What a DUF4873 domain-containing protein from Nocardia wants from a minibinder

The target is a DUF4873 domain-containing protein from Nocardia, and the binder is a 73-residue minibinder.

Target sequence: MRRHGRPKPHHFDITVAADRHPDHDYTGPAVLDLPGAEYSVLATLTGHLDPIDGRYHWYGRLDPTETTTLPEPTRASAFLVLPGREPAAAHLTERDPWGNLRVTGIGTPPFALEA
Starting binder sequence: NRRREILKEIYYELEDLIEVYKIPYRYYRSRRERLIAAGLGAAEVEEIARRYKYIIIELRILKAIVRFIAENQ

Folding the sequences together gives this model.
Amino acid sequence: MRRHGRPKPHHFDITVAADRHPDHDYTGPAVLDLPGAEYSVLATLTGHLDPIDGRYHWYGRLDPTETTTLPEPTRASAFLVLPGREPAAAHLTERDPWGNLRVTGIGTPPFALEA
Amino acid sequence: NRRREILKEIYYELEDLIEVYKIPYRYYRSRRERLIAAGLGAAEVEEIARRYKYIIIELRILKAIVRFIAENQ
């Protein structure tokens, strides 16, 4: 029985680099849960399994829904909650000129992973 | 505004590209000692990592320019 082969440590698979442009793994409603406030957002999320630490790194943006202005990011703990799923620990890194927040996380993402 | 929407699309494409290039950058940076032990020259490993680092830096500069234009329109 064969285990999958590990690539040589000094060769980065050029096919992987050429093909890896992130696709969105989730576009849909979410709740941004901050200390003292929660916000309904439209989340556009993706990620990858990081070959260095063996953990899933996920990231994307949060758009406000309706008229709510999203807050400037703080260092406080944040959680991102998708419908019917467990909260995922998140970091907010910046608010862009369009009022959207950049969000990142490491570990189990808030969305379902592809098989 | 149509121009502002185009700037937004470019900004998010730049963010996506930055994430793509971080993958090989982290690979060569974090495995420097392992790759040298496997027979790569130290200068070669550093040059490959530096090439990806500078691609990311250039994308960040472009992202900052797009942000500046969007904020001043």

Every structure and every change in binding described here is computed by a model; none of it has been measured.

The first mutant carries three replacements on the binder: S30E, A38S and A70K. In the starting design S30 packs against target I52, A38 only grazes target P9 and H10, and A70 sits against target P97 and W98. Predicted affinity for the triple mutant is about level with the starting design, which therefore stays the working design. The model doesn't place this mutant reliably, so there are no new contacts to read, and the three effects can't be separated.

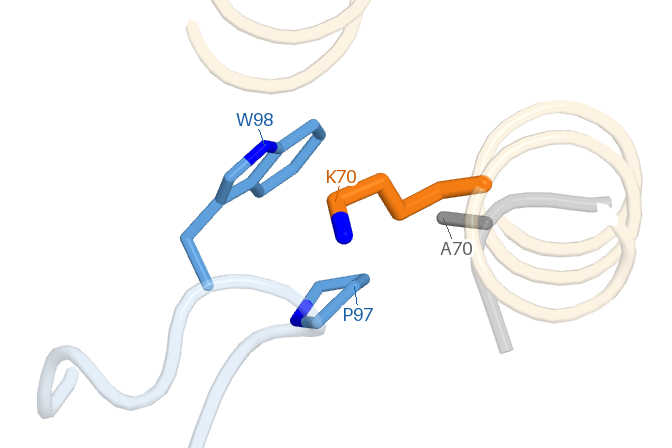
Close-up of A70K near target P97 and W98, with the old side chain in gray, the new one in orange and the target's residues in blue. Throughout, dashed lines are the polar contacts of just the one model drawn; the text goes by what most predictions agree on, which may be fewer bonds.

Next is A70G alone, at the same helix 2 position facing target P97 and W98. This replacement probably leaves the binder holding the target less tightly, according to the model, so A70 stays. The pose is again unreliable. A fair inference is that glycine, having no side chain, gives up the small nonpolar contact alanine makes with the proline and tryptophan, and it also tends to loosen a helix.

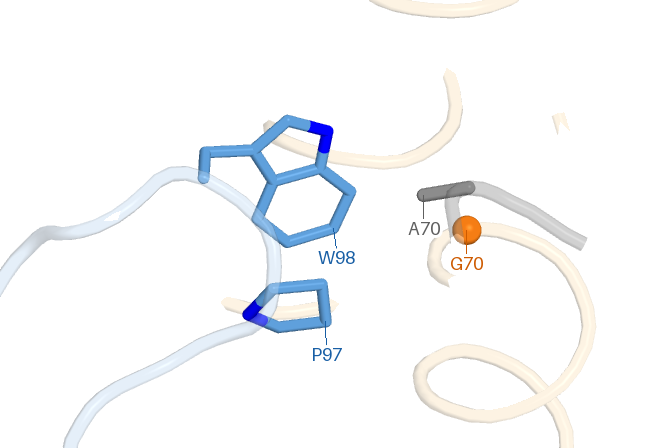
Close-up of A70G near target P97 and W98.

E13D shortens an acidic side chain on helix 1. E13 does little in the working design beyond brushing target H21. Relative to the working design, the replacement doesn't noticeably alter the predicted association with the target, and it isn't carried forward. The new contacts can't be read with confidence, but the charge is unchanged and there was little contact to lose, which probably explains the flat result.

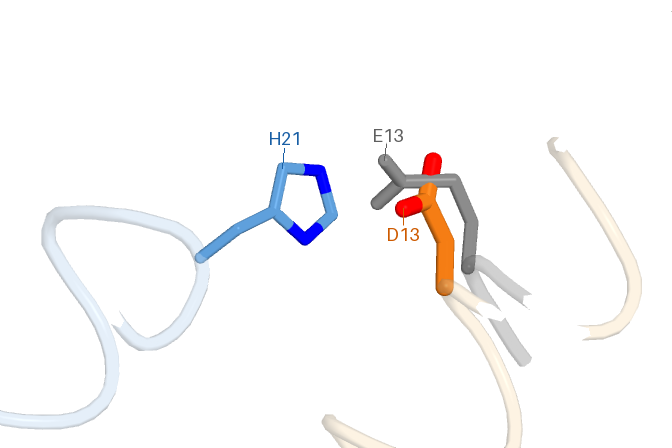
Close-up of E13D near target H21.

K8I swaps a long, charged side chain for a branched, greasy one. K8 is on helix 1, where it lies against target W98. The affinity call for K8I is a predicted decline from the working design, so the lysine stays. With no dependable pose for I8, the reason is tentative: isoleucine is shorter and carries no charge, so it may not replace what lysine does beside the tryptophan.

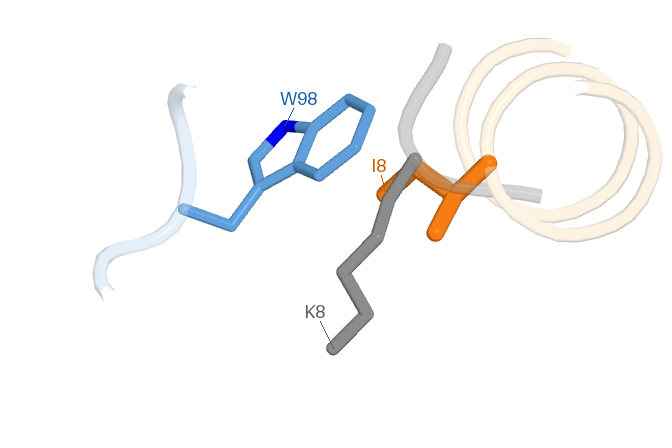
Close-up of K8I near target W98.

E15L is a single replacement in the middle of the helix 1 face. E15 has a mixed position: it forms a salt bridge with target R102 and packs on it, but it also sits close to target E94, which has the same negative charge. As a result of E15L, predicted affinity toward the target is gained, and by a large margin, so L15 joins the working design. The leucine still packs on R102, and its backbone hydrogen-bonds to that residue. Nearby, L7 now packs on W98, Y11 on E94 and Y12 on R102, while Y12 loses a hydrogen bond to N100 and E19 loses its salt bridge with R102. The likely reason is that removing the repulsion with E94 outweighs the lost salt bridges.

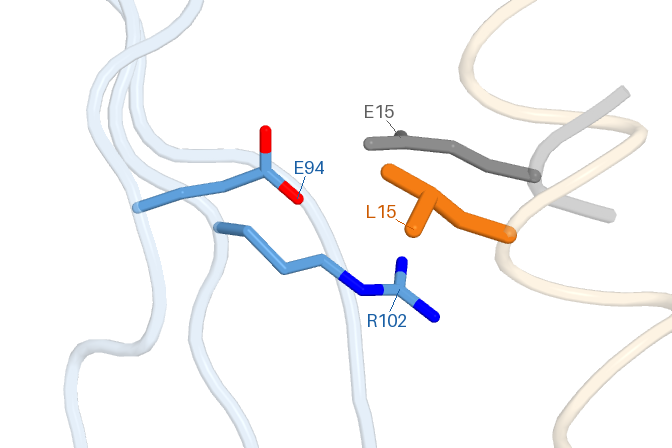
Close-up of E15L near target E94 and R102.

L15Q tests the same spot with a polar but uncharged side chain, replacing the leucine that packs on target R102 and hydrogen-bonds to it through its backbone. Swapped into the working design, it impairs predicted binding, and L15 stays. Q15 makes only slight contact with E94 and R102. Y12 regains its hydrogen bond to N100 and E19 its salt bridge with R102, yet Y11 and Y12 lose packing and K22 ends up near the like-charged R102. Glutamine has no charge to repel E94, so repulsion can't be the whole story here; the lost nonpolar packing probably matters too.

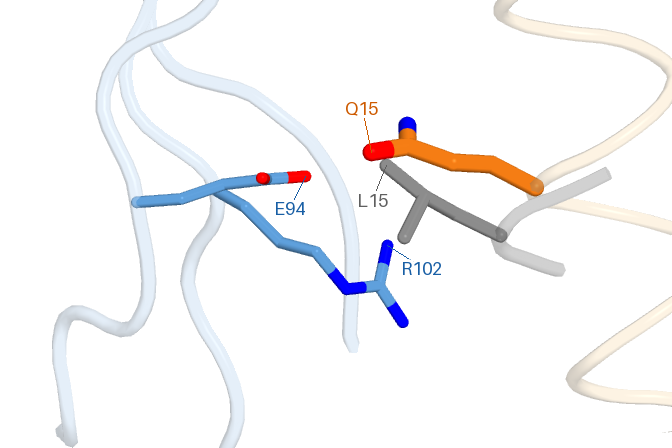
Close-up of L15Q near target E94 and R102.

The next mutant combines L15E, D16F and Y21M. L15 packs on target R102, D16 packs on target Y59 and forms a salt bridge with R102, and Y21 packs on target I14. Predicted affinity drops far below that of the working design, and none of the three is kept. E15 is back beside E94, though it also regains the salt bridge with R102. F16 packs on H21 and P22 instead of Y59, and M21 stays on I14. The return of like charges at E94 and the loss of D16's salt bridge both plausibly hurt, but the mutant can't say how much each contributes.

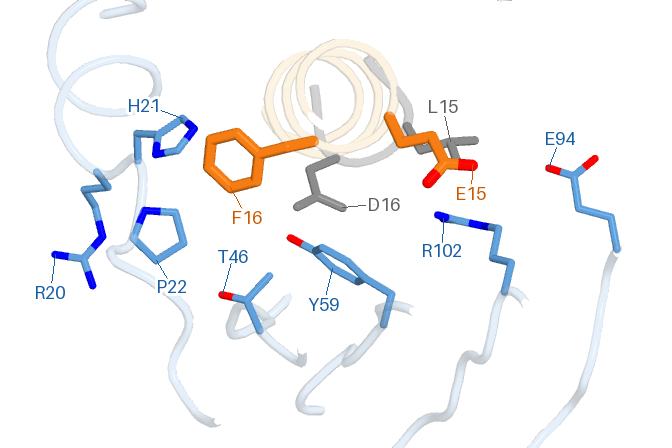
Close-up of L15E and D16F, with target R20, H21, P22, T46, Y59, E94 and R102 drawn.

P24I, Y28S and R67N come together. P24 packs on target F12 and I14. Y28 packs on F12 and its side chain hydrogen-bonds to that residue's backbone. R67, on helix 2, forms a salt bridge with target E94, hydrogen-bonds to the backbone of R95 and packs on P97. The triple mutant probably holds the target much less tightly, by the model's estimate, and all three original residues stay. No reliable pose is available. Serine lacks tyrosine's ring and asparagine lacks arginine's charge, so several contacts are likely lost, but the blame can't be divided.

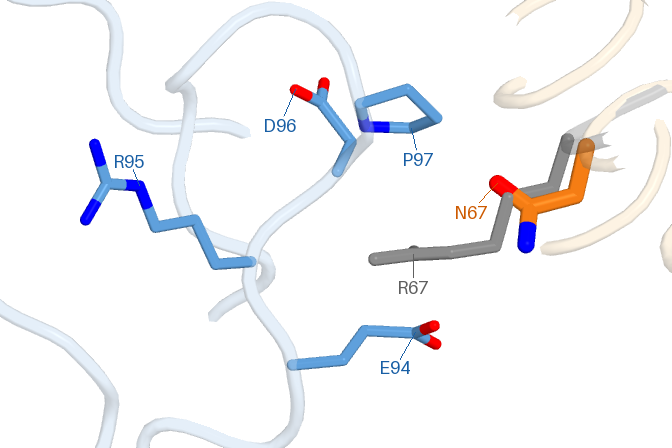
Close-up of R67N near target E94, R95, D96 and P97.

R67K isolates that helix 2 position while keeping its positive charge. The arginine being replaced holds target E94, the backbone of R95 and P97. Relative to the working design, the lysine weakens the predicted association, so R67 stays. K67 still packs on P97 but loses both the salt bridge and the hydrogen bond; elsewhere, K8 gains a salt bridge with target D63. The inference is that positive charge alone isn't enough here, and that arginine's larger, hydrogen-bond-rich end group suits the site better.

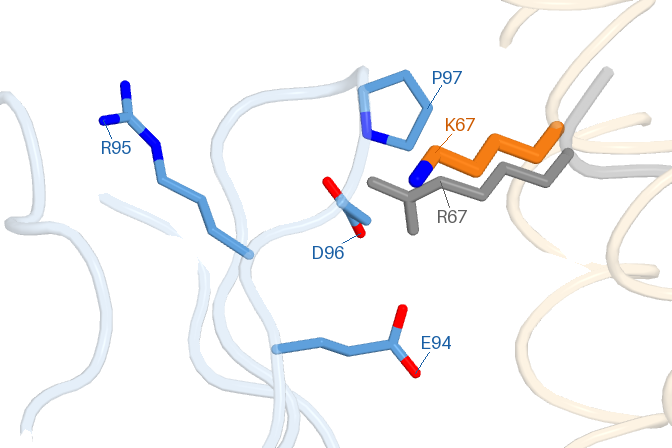
Close-up of R67K near target E94, R95, D96 and P97.

I23N puts a polar side chain where I23 packs on target F12, H48 and P51. The affinity call is no predicted departure from the working design, and I23 stays for now. The binder shifts in its pose. N23 hydrogen-bonds to target D50 and D53 and packs on D50, while R4 loses its hydrogen bonds to P97 and W98, and P24 loses I14. New polar contacts probably offset the lost nonpolar ones.

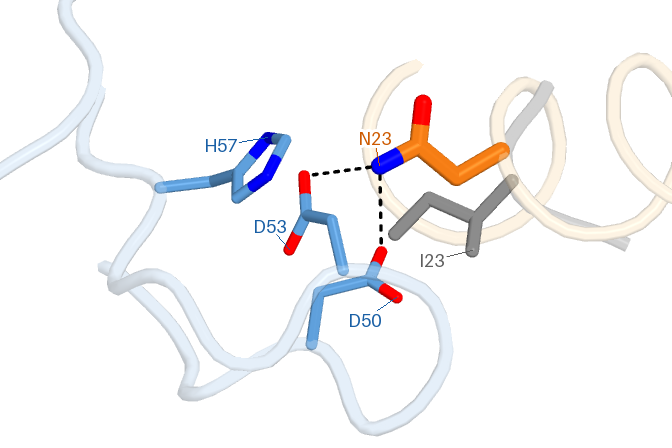
Close-up of I23N near target D50, D53 and H57, with the old binder laid onto the new pose.

Another triple mutant carries L15Q, L17Y and E71N. L15 packs on target R102, L17 has no steady contact with the target, and E71 packs on target P97. As a result of these replacements, predicted affinity is lost, and the working design is unchanged. Q15 and N71 keep their packing on R102 and P97, and Y17 picks up P22. Y12 and E19 regain their polar contacts with N100 and R102, but Y11 and Y12 lose packing. L15Q also scores worse by itself, so it may account for much of this, though the other two can't be cleared.

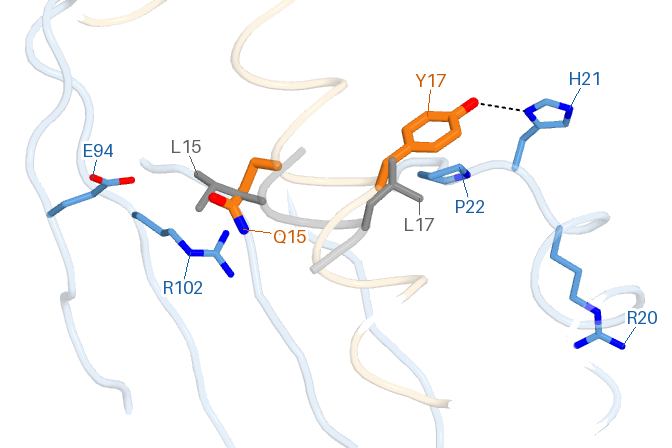
Close-up of L15Q and L17Y, with target R20, H21, P22, E94 and R102 drawn.

R60Y is on helix 2, at a position with no steady target contact. Swapped into the working design, it boosts predicted binding, so Y60 is carried forward. The tyrosine doesn't touch the target either. The only listed change is that K8 now packs on target R61, which hardly accounts for a gain. The contacts don't explain this one.

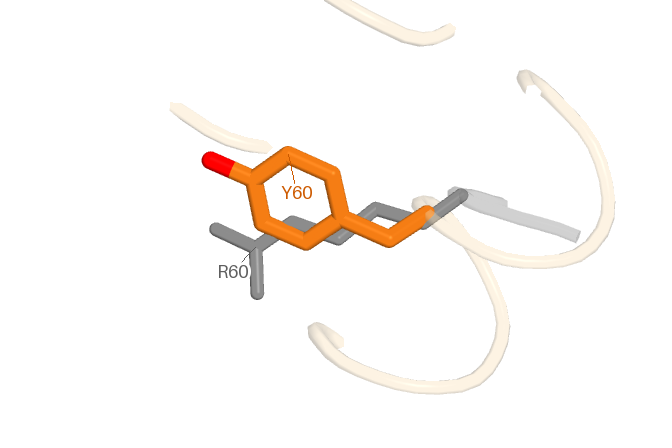
Close-up of R60Y, where no target residue is close enough to be drawn.

V20I adds one carbon to a helix 1 side chain that packs on target A17. Predicted affinity for this mutant matches the working design, and V20 stays. I20 packs on target H48 instead. Both residues are nonpolar and similar in shape, so one modest contact has probably been traded for another.

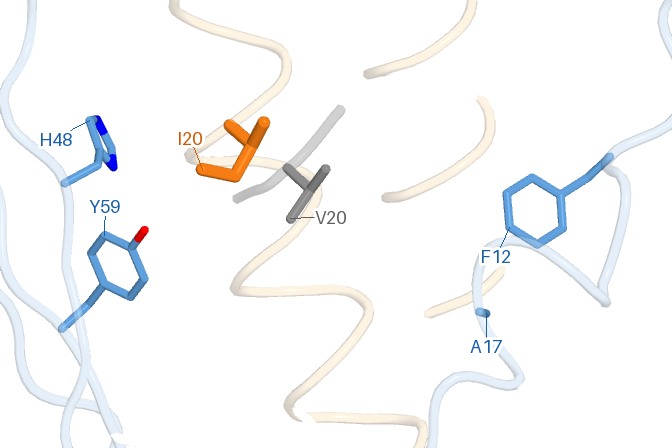
Close-up of V20I near target F12, A17, H48 and Y59.

I23N returns, now with R31K and I36E. I23 packs on target F12, H48 and P51, R31 makes only fleeting contact with P51 and I52, and I36 has no steady contact. The mutant probably binds the target more tightly, the model suggests, and all three replacements enter the working design. The pose shifts again. N23 hydrogen-bonds to D50 and D53 and packs on D50 and I52; V20 gains H48; P24 trades F12 for I52; R26 loses its salt bridge with D50. K31 and E36 make no steady contact. Asparagine's polarity suits the two aspartates, but I23N alone was neutral before R60Y was in place, so the gain can't be credited to it.

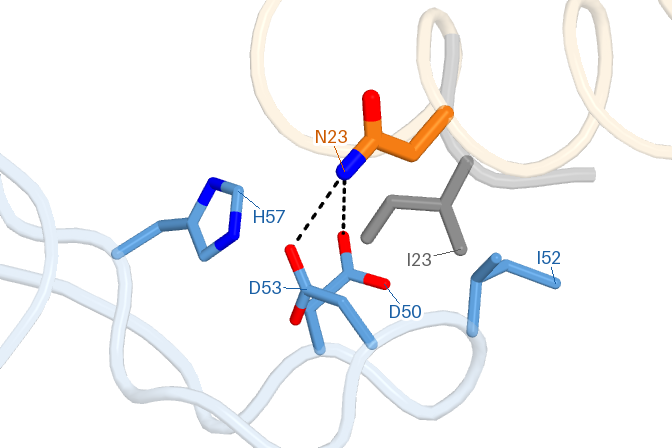
Close-up of I23N near target D50, I52, D53 and H57, with the old binder laid onto the new pose.

L62M, I65R and E71S all fall on helix 2. L62 and I65 have no steady target contact, and E71 packs on target P97. Relative to the working design, the trio weakens the predicted association, and none is kept. M62 and R65 still make no steady contact, and S71 only skims P97. Y11 loses D96 and K8 sits near the like-charged R61, although R4 regains hydrogen bonds to P97 and W98. Serine's smaller size may cost some packing, but the three effects can't be separated.

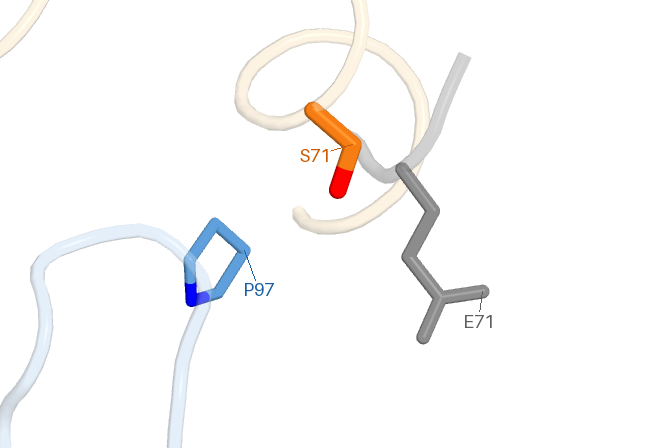
Close-up of E71S near target P97.

N23Y replaces the asparagine that hydrogen-bonds to target D50 and D53 and packs on D50 and I52. The affinity call is a steep predicted decline from the working design, so N23 stays. The pose shifts. Y23 still packs on D50 and I52 but makes neither hydrogen bond; R26 regains its salt bridge with D50, while V20 loses H48 and P24 loses I52. Tyrosine is probably too bulky here, and its ring doesn't make up for the lost polar contacts.

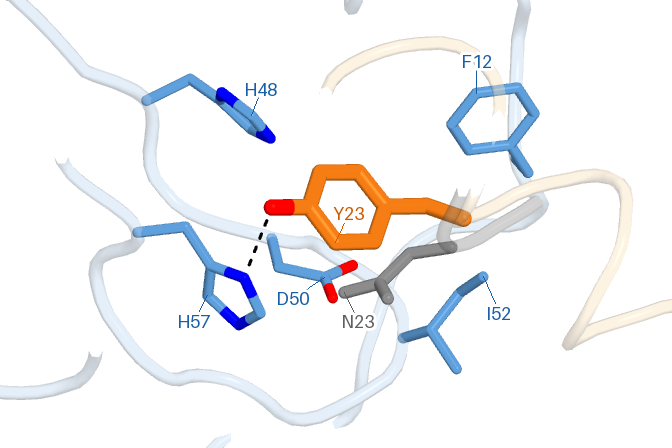
Close-up of N23Y near target F12, H48, D50, I52 and H57, with the old binder laid onto the new pose.

The best design overall is therefore the one carrying E15L, R60Y, I23N, R31K and I36E, predicted to bind far better than the starting design.

Final binder sequence: NRRREILKEIYYELLDLIEVYKNPYRYYRSKRERLEAAGLGAAEVEEIARRYKYIIIELYILKAIVRFIAENQ

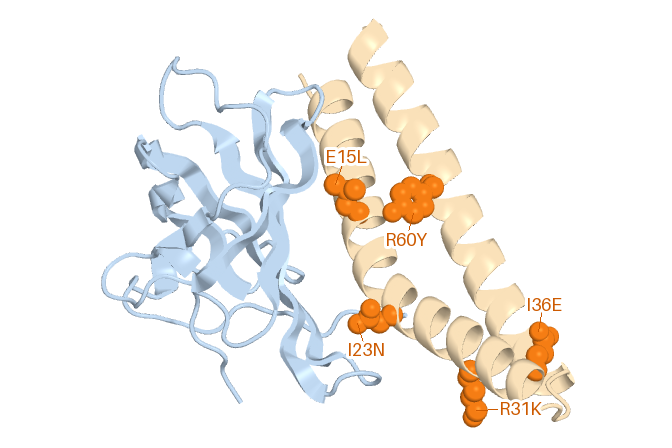
The whole final complex, with the target in pale blue, the binder in pale orange and the side chains that differ from the start as orange spheres.

So what does this target want? The predictions favor a nonpolar residue at binder position 15, beside target E94 and R102. Leucine beats both glutamate and glutamine there, so avoid acidic or polar replacements. Position 67 favors arginine, which reaches E94, R95 and P97; even lysine falls short. Around W98, keep lysine at 8 rather than isoleucine, and keep alanine at 70 rather than glycine. Lysine at 70 was tried only in a neutral trio, so it remains open.

At position 23, near D50 and D53, asparagine does at least as well as isoleucine, and bulky tyrosine is best avoided. Tyrosine at 60 is favored over arginine, for reasons the contacts don't show. E13D and V20I look harmless.

Other lessons are looser. D16, P24, Y28 and E71 all touch the target, and changing them coincided with losses, but always alongside other replacements. Keeping them is the cautious choice, not a proven need.